# Editing a nanobody against a CRM domain-containing protein from Bacilli

Target: MNLTGKQKRFLRSKAHHLNPIFQIGKNGLNKEVIVQINEALEKRELIKVGLLQNTDEVAQDVADALEKEIGCNAVQVIGRVIVLFKKSNQEKYQRISTEIPRAK

Starting nanobody, numbered sequentially along the chain: QVQLVESGGGLVQPRGSLRLSCAASGFTLSRYFVSWYRQAPGKEREMVSTIFKGVKLINYSDSVKGRFTISRDNAKNTVYLHMNSLKPEDTAVYYCNADRGSFSPWGQGTQVTVSS

In silico complex, binder last:
Amino acid sequence: MNLTGKQKRFLRSKAHHLNPIFQIGKNGLNKEVIVQINEALEKRELIKVGLLQNTDEVAQDVADALEKEIGCNAVQVIGRVIVLFKKSNQEKYQRISTEIPRAK
Amino acid sequence: QVQLVESGGGLVQPRGSLRLSCAASGFTLSRYFVSWYRQAPGKEREMVSTIFKGVKLINYSDSVKGRFTISRDNAKNTVYLHMNSLKPEDTAVYYCNADRGSFSPWGQGTQVTVSS
């Protein structure tokens, strides 16, 4: 989904108080973690993922991989924390996506 | 300037092996997601395998899992596709793609033909 700068700022504001619900450790990003992240995005639309200090993988590279694999948006990468957004396919979970400012 | 060149294609018997190479010039391939795609006559281009930048993740399509191996040699600025146990349905033009968001160069392709 192509997000404008205004839409990204809105999502970052919504994410400010969230705590990471996933931690990526020594084994790095793998397919099982990707599936779990995608399932969480389906229900929550907006989540934080953290990288533990013992991972060799860099947060920006992890964010890029998640965007490619899931089709989500990494709206913020700060330190070892990644903020992800994906519009849910189920209307009952479309809470954050219905609040996003319209493009243009 | 920026170029991807595939090589290593050819005619091979069933159960044979080939190694495809994707060599980059004008840019550093290790900073890109690198994928092999293939397109058989009359079919849509399909992903075969992807080696990710900066993470250990590697993807294979179900049709090639266990038979193909993708690898990256940063010193040679090259990505390889080792193809084993080849089948006639693997016959296609194989394309290399490097992807870094908005910039996503493609190679011109190399023909792989597995005799039936």
């Amino acid at each position: 989904m192509n997000l404008t700068g205004k839409q990204k700022r809105f999502l970052r504001s919504k994410a400010h108080h969230l705590n990471p619900i996933f931690q990526i450790g020594k084994n790095g990003l793998n397919k099982e973690v990707i599936v779990q992240i995608n399932e969480a995005l389906e229900k929550r639309e907006l989540i934080k993922v953290g990288l533990l200090q013992n991972t060799d993988e860099v947060a920006q590279d992890v964010a890029d991989a998640l965007e490619k694999e899931i089709g989500c948006n990494a709206v913020q990468v700060i330190g070892r924390v990644i903020v992800l957004f994906k519009k849910s396919n189920q209307e009952k979970y479309q809470r954050i996506s219905t609040e996003i400012p319209r493009a243009k | 300037q920026v170029q991807l060149v595939e090589s290593g294609g050819g005619l091979v018997q069933p159960r044979g092996s080939l190694r495809l190479s994707c060599a980059a010039s004008g840019f550093t391939l290790s900073r890109y997601f690198v994928s092999w795609y293939r397109q058989a006559p009359g079919k849509e281009r399909e992903m075969v395998s992807t080696i990710f930048k900066g993470v250990k993740l590697i993807n294979y399509s179900d049709s090639v899992k266990g038979r193909f191996t993708i690898s990256r040699d940063n010193a040679k600025n090259t990505v390889y596709l080792h193809m084993n146990s080849l089948k006639p349905e693997d016959t296609a033009v194989y394309y290399c793609n490097a992807d870094r968001g908005s910039f996503s160069p493609w190679g011109q392709g190399t023909q792989v033909t597995v005799s039936s």

Every structure and outcome here was computed, and none was measured in an assay.

## Step 1: p.Asn59Gln

Consider p.Asn59Gln, which was predicted to weaken binding sharply. Asn59, in the binder's CDR2, had hydrogen-bonded to target Glu69. Glutamine offers the same amide on a longer arm, yet the variant could not be placed reliably, suggesting that reach mattered here.

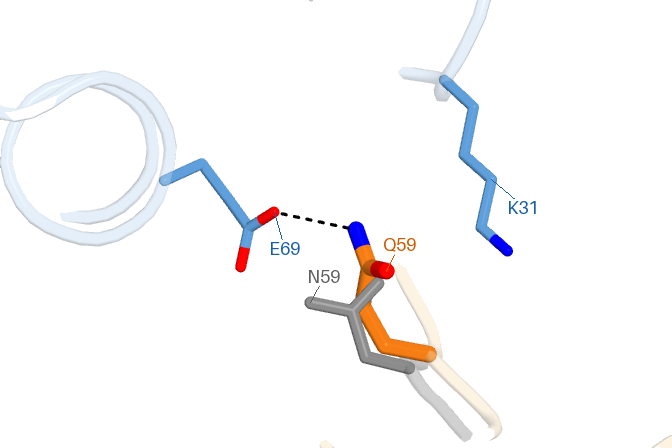
p.Asn59Gln near target Lys31 and Glu69, with the old side chain gray, the new one orange and target residues blue. These views use one predicted model apiece and draw its polar contacts as dashes; the text goes by what most predictions agree on, which may be fewer bonds.

## Step 2: p.Asp99Glu

With p.Asp99Glu on the binder, predicted affinity rose, and this became the parent sequence. Both acids at this CDR3 position formed a salt bridge with target Lys68. The longer glutamate may have met the lysine at a more comfortable distance.

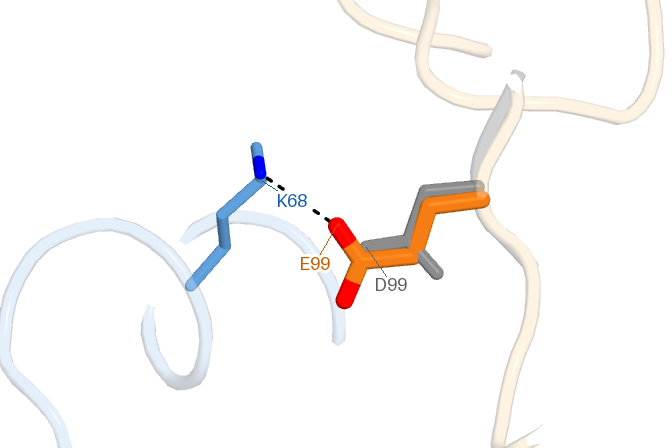
p.Asp99Glu beside target Lys68.

## Step 3: p.Tyr32Phe/p.Phe33His

The CDR1 pair p.Tyr32Phe/p.Phe33His came out as a likely wash, and the parent sequence stayed. Neither residue at position 32 touched the target consistently. His33 kept the phenylalanine's contacts with target Asp64 and Lys68 but lost Ala65. Binder Lys53 also stopped resting against Asp64, and binder Leu57 against Lys31 and Glu69, apparently at little net cost.

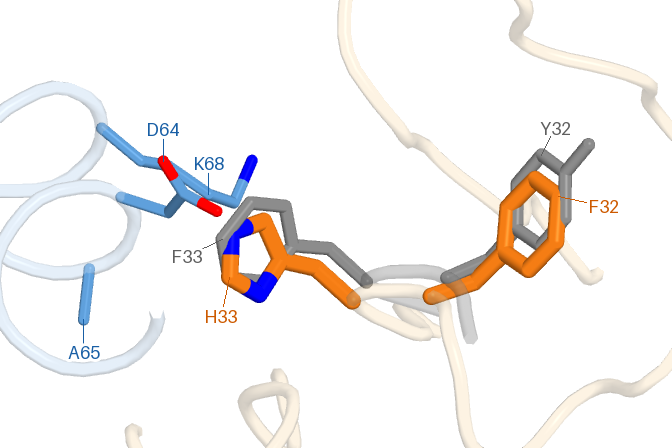
p.Tyr32Phe/p.Phe33His with target Asp64, Ala65 and Lys68.

## Step 4: p.Phe33Asp

Next came p.Phe33Asp, which worsened modelled binding and was dropped. The ring's packing against target Asp64, Ala65 and Lys68 gave way to a salt bridge with Lys68, and binder Lys53 lost its packing against Asp64. Binder Glu99 already paired with Lys68, so another acid, close to the target's own Asp64, may have been a poor trade.

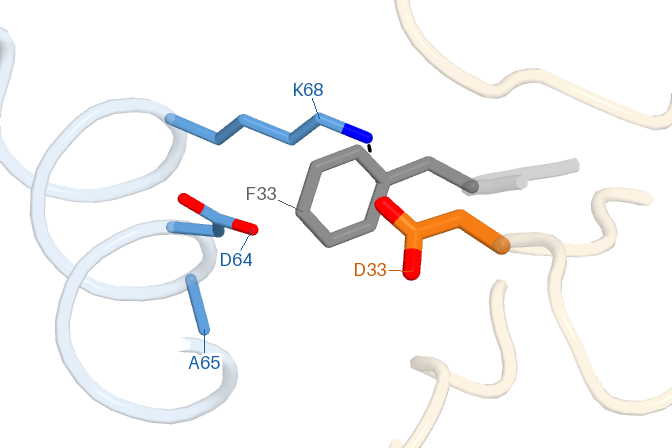
p.Phe33Asp with target Asp64, Ala65 and Lys68.

## Step 5: p.Gly54Arg

Under p.Gly54Arg, computed affinity fell far below that of the parent sequence. Gly54 in CDR2 had only grazed target Glu57 and Asp61. Arginine might seem a natural partner for those acids, but no dependable complex emerged.

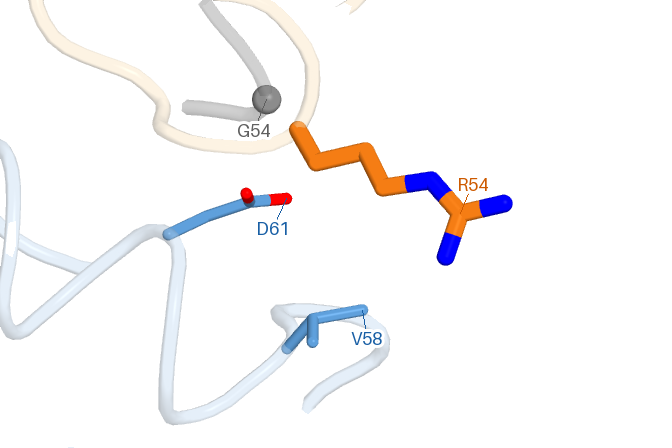
p.Gly54Arg near target Val58 and Asp61.

## Step 6: p.Gly54Lys

At the same position, p.Gly54Lys was likely a major setback. The slimmer cation also left the binding mode unresolved. Perhaps neither long side chain had room, or the loop needed a backbone shape that glycine adopts most easily.

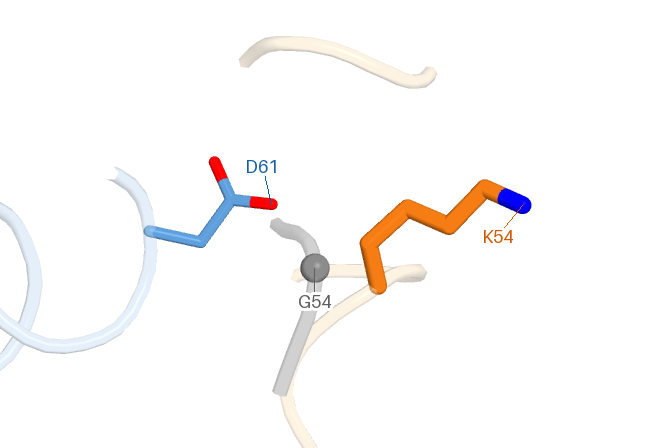
p.Gly54Lys laid onto the earlier design's pose, near target Asp61.

## Step 7: p.Lys56Trp

Consider p.Lys56Trp, which greatly reduced predicted binding. Lys56 in CDR2 had made a backbone hydrogen bond to target Glu57. Tryptophan could in principle keep that bond, so the loss of a credible pose may reflect its bulk, or the removal of a positive charge near an acidic loop.

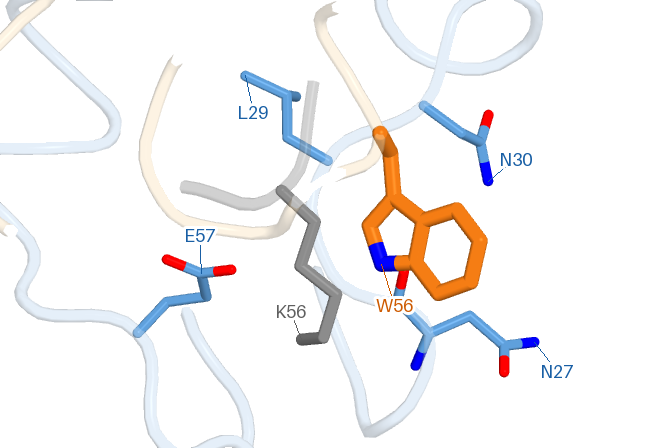
p.Lys56Trp with target Asn27, Leu29, Asn30 and Glu57.

## Step 8: p.Ser35Tyr

Variant p.Ser35Tyr had much lower modelled affinity than the parent sequence. Ser35 in CDR1 had no lasting contact with the target, and the variant had no trustworthy pose, so contacts do not explain the result. The large ring may have crowded neighbouring binder residues.

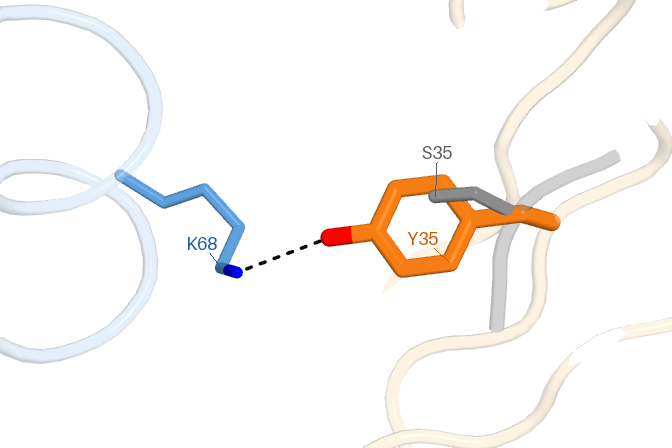
p.Ser35Tyr near target Lys68.

## Step 9: p.Phe52Val

By prediction, p.Phe52Val was a severe setback. Phe52 in CDR2 had lain across Ala65, Lys68 and Glu69 on a target helix. With valine the docking became uncertain, plausibly because a short, branched side chain could not cover that surface.

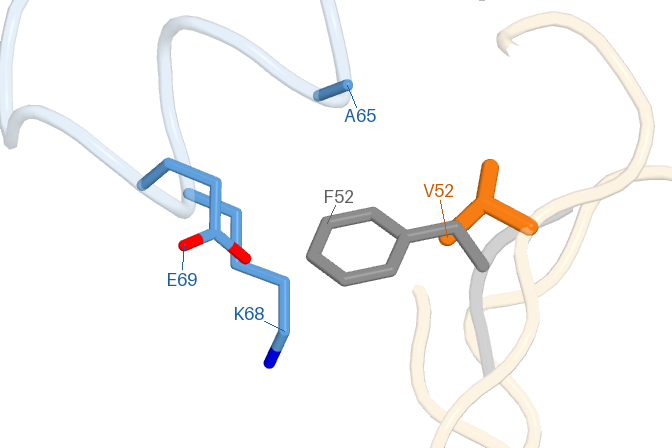
p.Phe52Val with target Ala65, Lys68 and Glu69.

## Step 10: p.Phe52Lys/p.Ile58Leu

Take p.Phe52Lys/p.Ile58Leu, which made computed binding far worse and gave no convincing complex. Binder Ile58 had merely brushed target Lys31, whereas Phe52 had covered part of the helix. Losing the ring is the likelier cause, though the two edits were not separated.

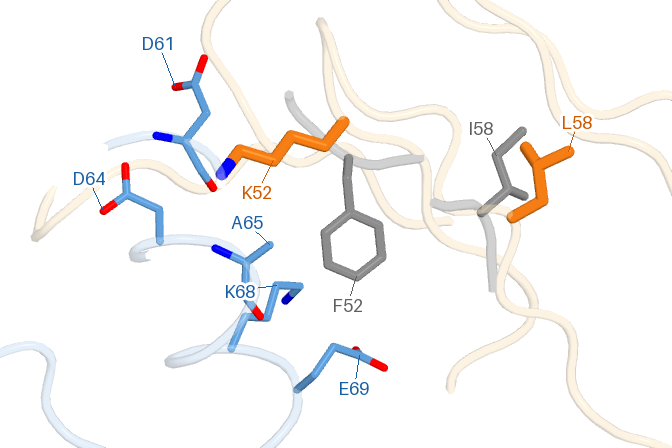
p.Phe52Lys/p.Ile58Leu laid onto the earlier design's pose, with target Asp61, Asp64, Ala65, Lys68 and Glu69.

## Step 11: p.Val55Phe

With p.Val55Phe, predicted affinity dropped steeply. Val55 in CDR2 had nestled against target Glu57, Asp61 and Val62. Phenylalanine is also hydrophobic, but the variant found no reliable placement, as if the niche were too small for a ring.

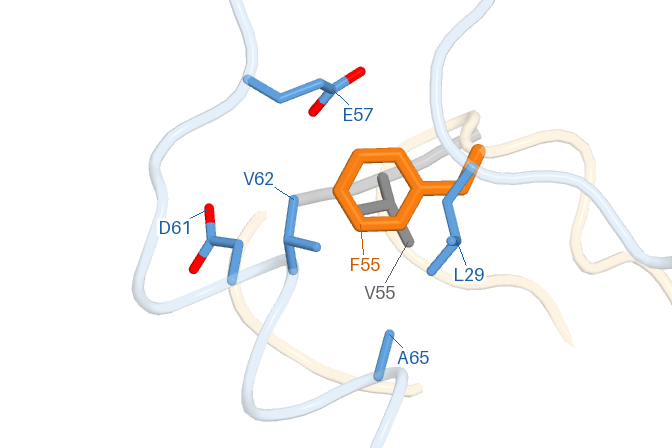
p.Val55Phe with target Leu29, Glu57, Asp61, Val62 and Ala65.

## Step 12: p.Phe33Leu/p.Leu57Tyr

The pair p.Phe33Leu/p.Leu57Tyr was likely an improvement and became the parent sequence. In CDR2, Leu57 had touched target Lys31 and Glu69. Tyr57 kept both, reached Leu29, Asn30 and Ile34, and hydrogen-bonded to Glu69. Leu33 retained only Lys68 of the phenylalanine's partners.

Elsewhere, binder Lys56 gained a salt bridge to target Asp56, and binder Asn59 settled against Glu69. Binder Lys53 lost its packing and salt bridge with Asp64, while binder Lys65 no longer sat near the like-charged Lys31. The tyrosine's wider footprint is a tempting explanation, but neither edit was tried alone.

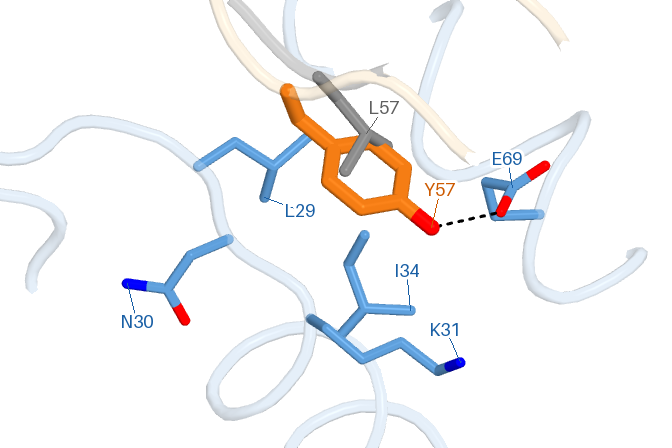
p.Leu57Tyr with target Leu29, Asn30, Lys31, Ile34 and Glu69.

## Step 13: p.Tyr57Thr

Consider p.Tyr57Thr, which was expected to bind far more weakly and could not be docked with confidence. Threonine keeps a hydroxyl, but it was probably too short to span the tyrosine's site, from target Leu29 and Ile34 to Glu69.

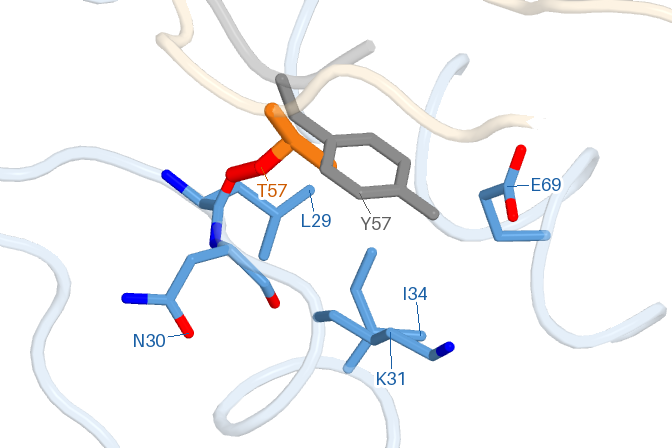
p.Tyr57Thr with target Leu29, Asn30, Lys31, Ile34 and Glu69.

## Step 14: p.Tyr57Phe

Variant p.Tyr57Phe lowered predicted affinity and was not kept. The ring still lay against target Asn30, Lys31, Ile34 and Glu69, but the hydrogen bond to Glu69 and the contact with Leu29 were gone. Together with step 13, this suggests that both ring and hydroxyl contributed.

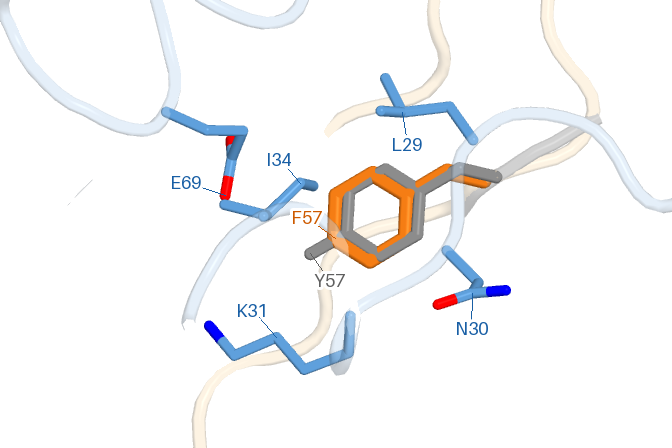
p.Tyr57Phe with target Leu29, Asn30, Lys31, Ile34 and Glu69.

## Step 15: p.Val55Ile

The edit p.Val55Ile was a predicted improvement and joined the parent sequence. Isoleucine touched the same target residues, Glu57, Asp61 and Val62, and its extra carbon may have filled the niche better. Next door, binder Lys56 switched its salt bridge from target Asp56 to Glu57, hydrogen-bonded to the Lys26 backbone and leaned against Asn27.

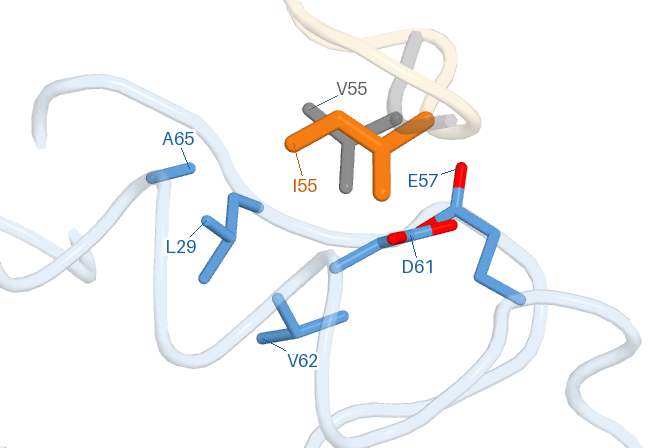
p.Val55Ile with target Leu29, Glu57, Asp61, Val62 and Ala65.

## Step 16: p.Ile55Tyr

Now take p.Ile55Tyr, which badly hurt modelled binding. The fit against target Glu57, Asp61 and Val62 gave way to an unresolved complex. As with phenylalanine, an aromatic ring seems to have exceeded the available space.

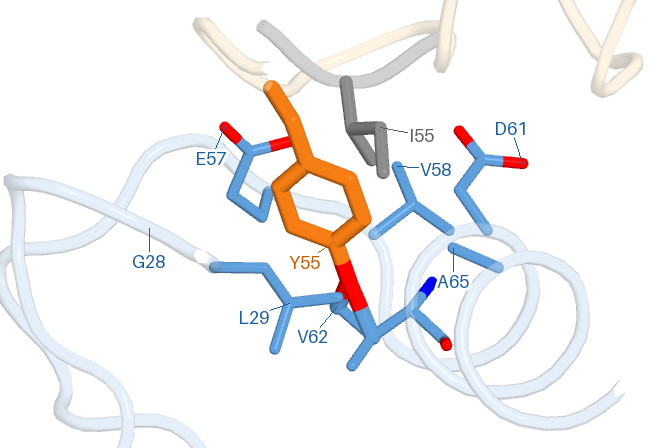
p.Ile55Tyr with target Gly28, Leu29, Glu57, Val58, Asp61, Val62 and Ala65.

## Step 17: p.Phe52Leu/p.Lys53Arg

With p.Phe52Leu/p.Lys53Arg, computed affinity fell a long way, and no dependable pose remained. In CDR2, Lys53 had formed a salt bridge with target Asp61, beside Phe52 on the helix. Both edits preserved chemical class, so shape probably mattered, though either could have been responsible.

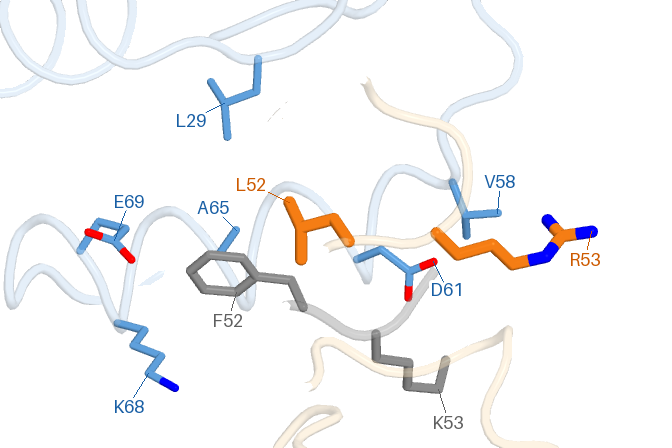
p.Phe52Leu/p.Lys53Arg with target Leu29, Val58, Asp61, Ala65, Lys68 and Glu69.

## Step 18: p.Phe52Gly/p.Ile55Leu

The pair p.Phe52Gly/p.Ile55Leu was likely a large setback, and the binder adopted a different pose. Gly52 only skimmed target Asp64, while Leu55 made a backbone hydrogen bond to Asp61 in place of the isoleucine's packing. With the ring removed too, this says little about leucine itself.

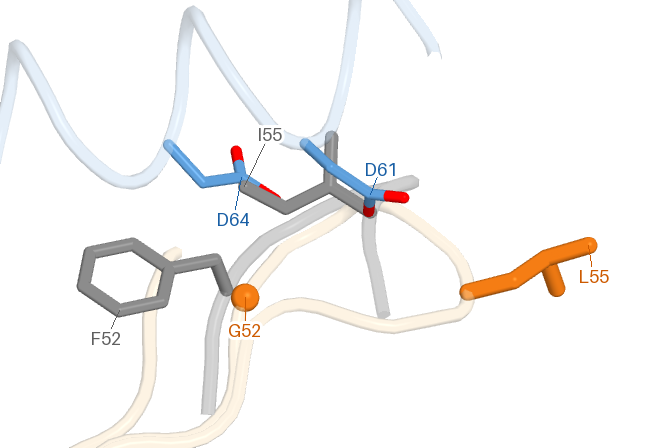
p.Phe52Gly/p.Ile55Leu near target Asp61 and Asp64, with the old binder laid onto the new pose.

## Step 19: p.Phe52Tyr/p.Lys53Gly

Consider p.Phe52Tyr/p.Lys53Gly, which weakened predicted binding and was not kept. Tyr52 preserved the ring's contacts and hydrogen-bonded to target Glu69, and binder Tyr37 gained a hydrogen bond to Lys68. However, Gly53 gave up the salt bridge to Asp61, and binder Tyr57 lost its bond to Glu69. The missing charge or competition between the tyrosines could each explain the decline.

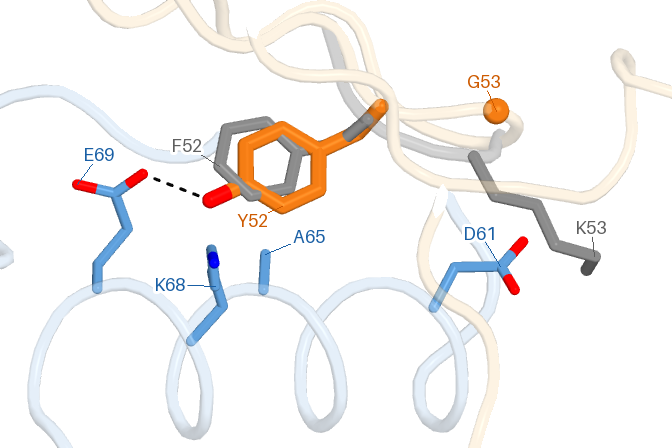
p.Phe52Tyr/p.Lys53Gly with target Asp61, Ala65, Lys68 and Glu69.

## What this target wants

The best design came from step 15 and carried p.Phe33Leu/p.Val55Ile/p.Leu57Tyr/p.Asp99Glu. It was predicted to bind far better than the start, with a confidently modelled interface.

Final sequence: QVQLVESGGGLVQPRGSLRLSCAASGFTLSRYLVSWYRQAPGKEREMVSTIFKGIKYINYSDSVKGRFTISRDNAKNTVYLHMNSLKPEDTAVYYCNAERGSFSPWGQGTQVTVSS

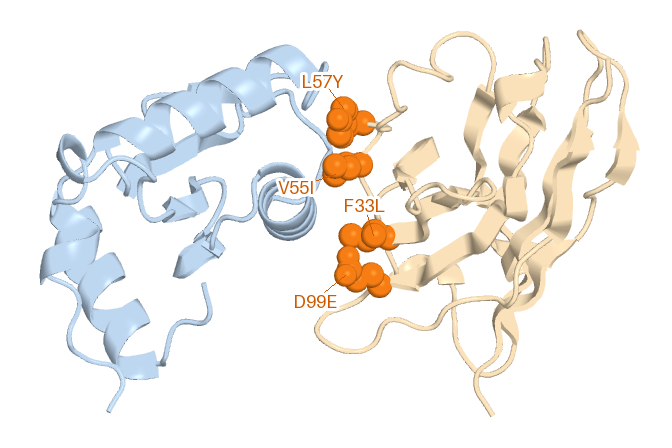
The final complex, with the target pale blue, the binder pale orange and side chains that differ from the start as orange spheres.

The predictions favor an interface carried mainly by CDR2. They favor an aromatic ring at binder position 52 over the target's Ala65 helix, a modest branched hydrophobe such as Ile55 against target Val62, and Tyr57 reaching the Leu29 to Ile34 stretch while hydrogen-bonding to Glu69.

Around that core, they favor complementary polar groups. Binder Lys53 and Lys56 paired with target Asp61 and Glu57, and binder Glu99 with Lys68. The short amide of binder Asn59 bonded to Glu69 and Lys31, and that lysine was also held by the Tyr60 backbone and Asp62 of the binder's framework. Binder position 33 was more forgiving, accepting histidine or leucine within paired edits.

On the binder, the predictions argue against rings at 55, long cations in place of Gly54, tryptophan at 56, tyrosine at 35, aspartate at 33, glutamine at 59, and giving up the ring at 52 or 57.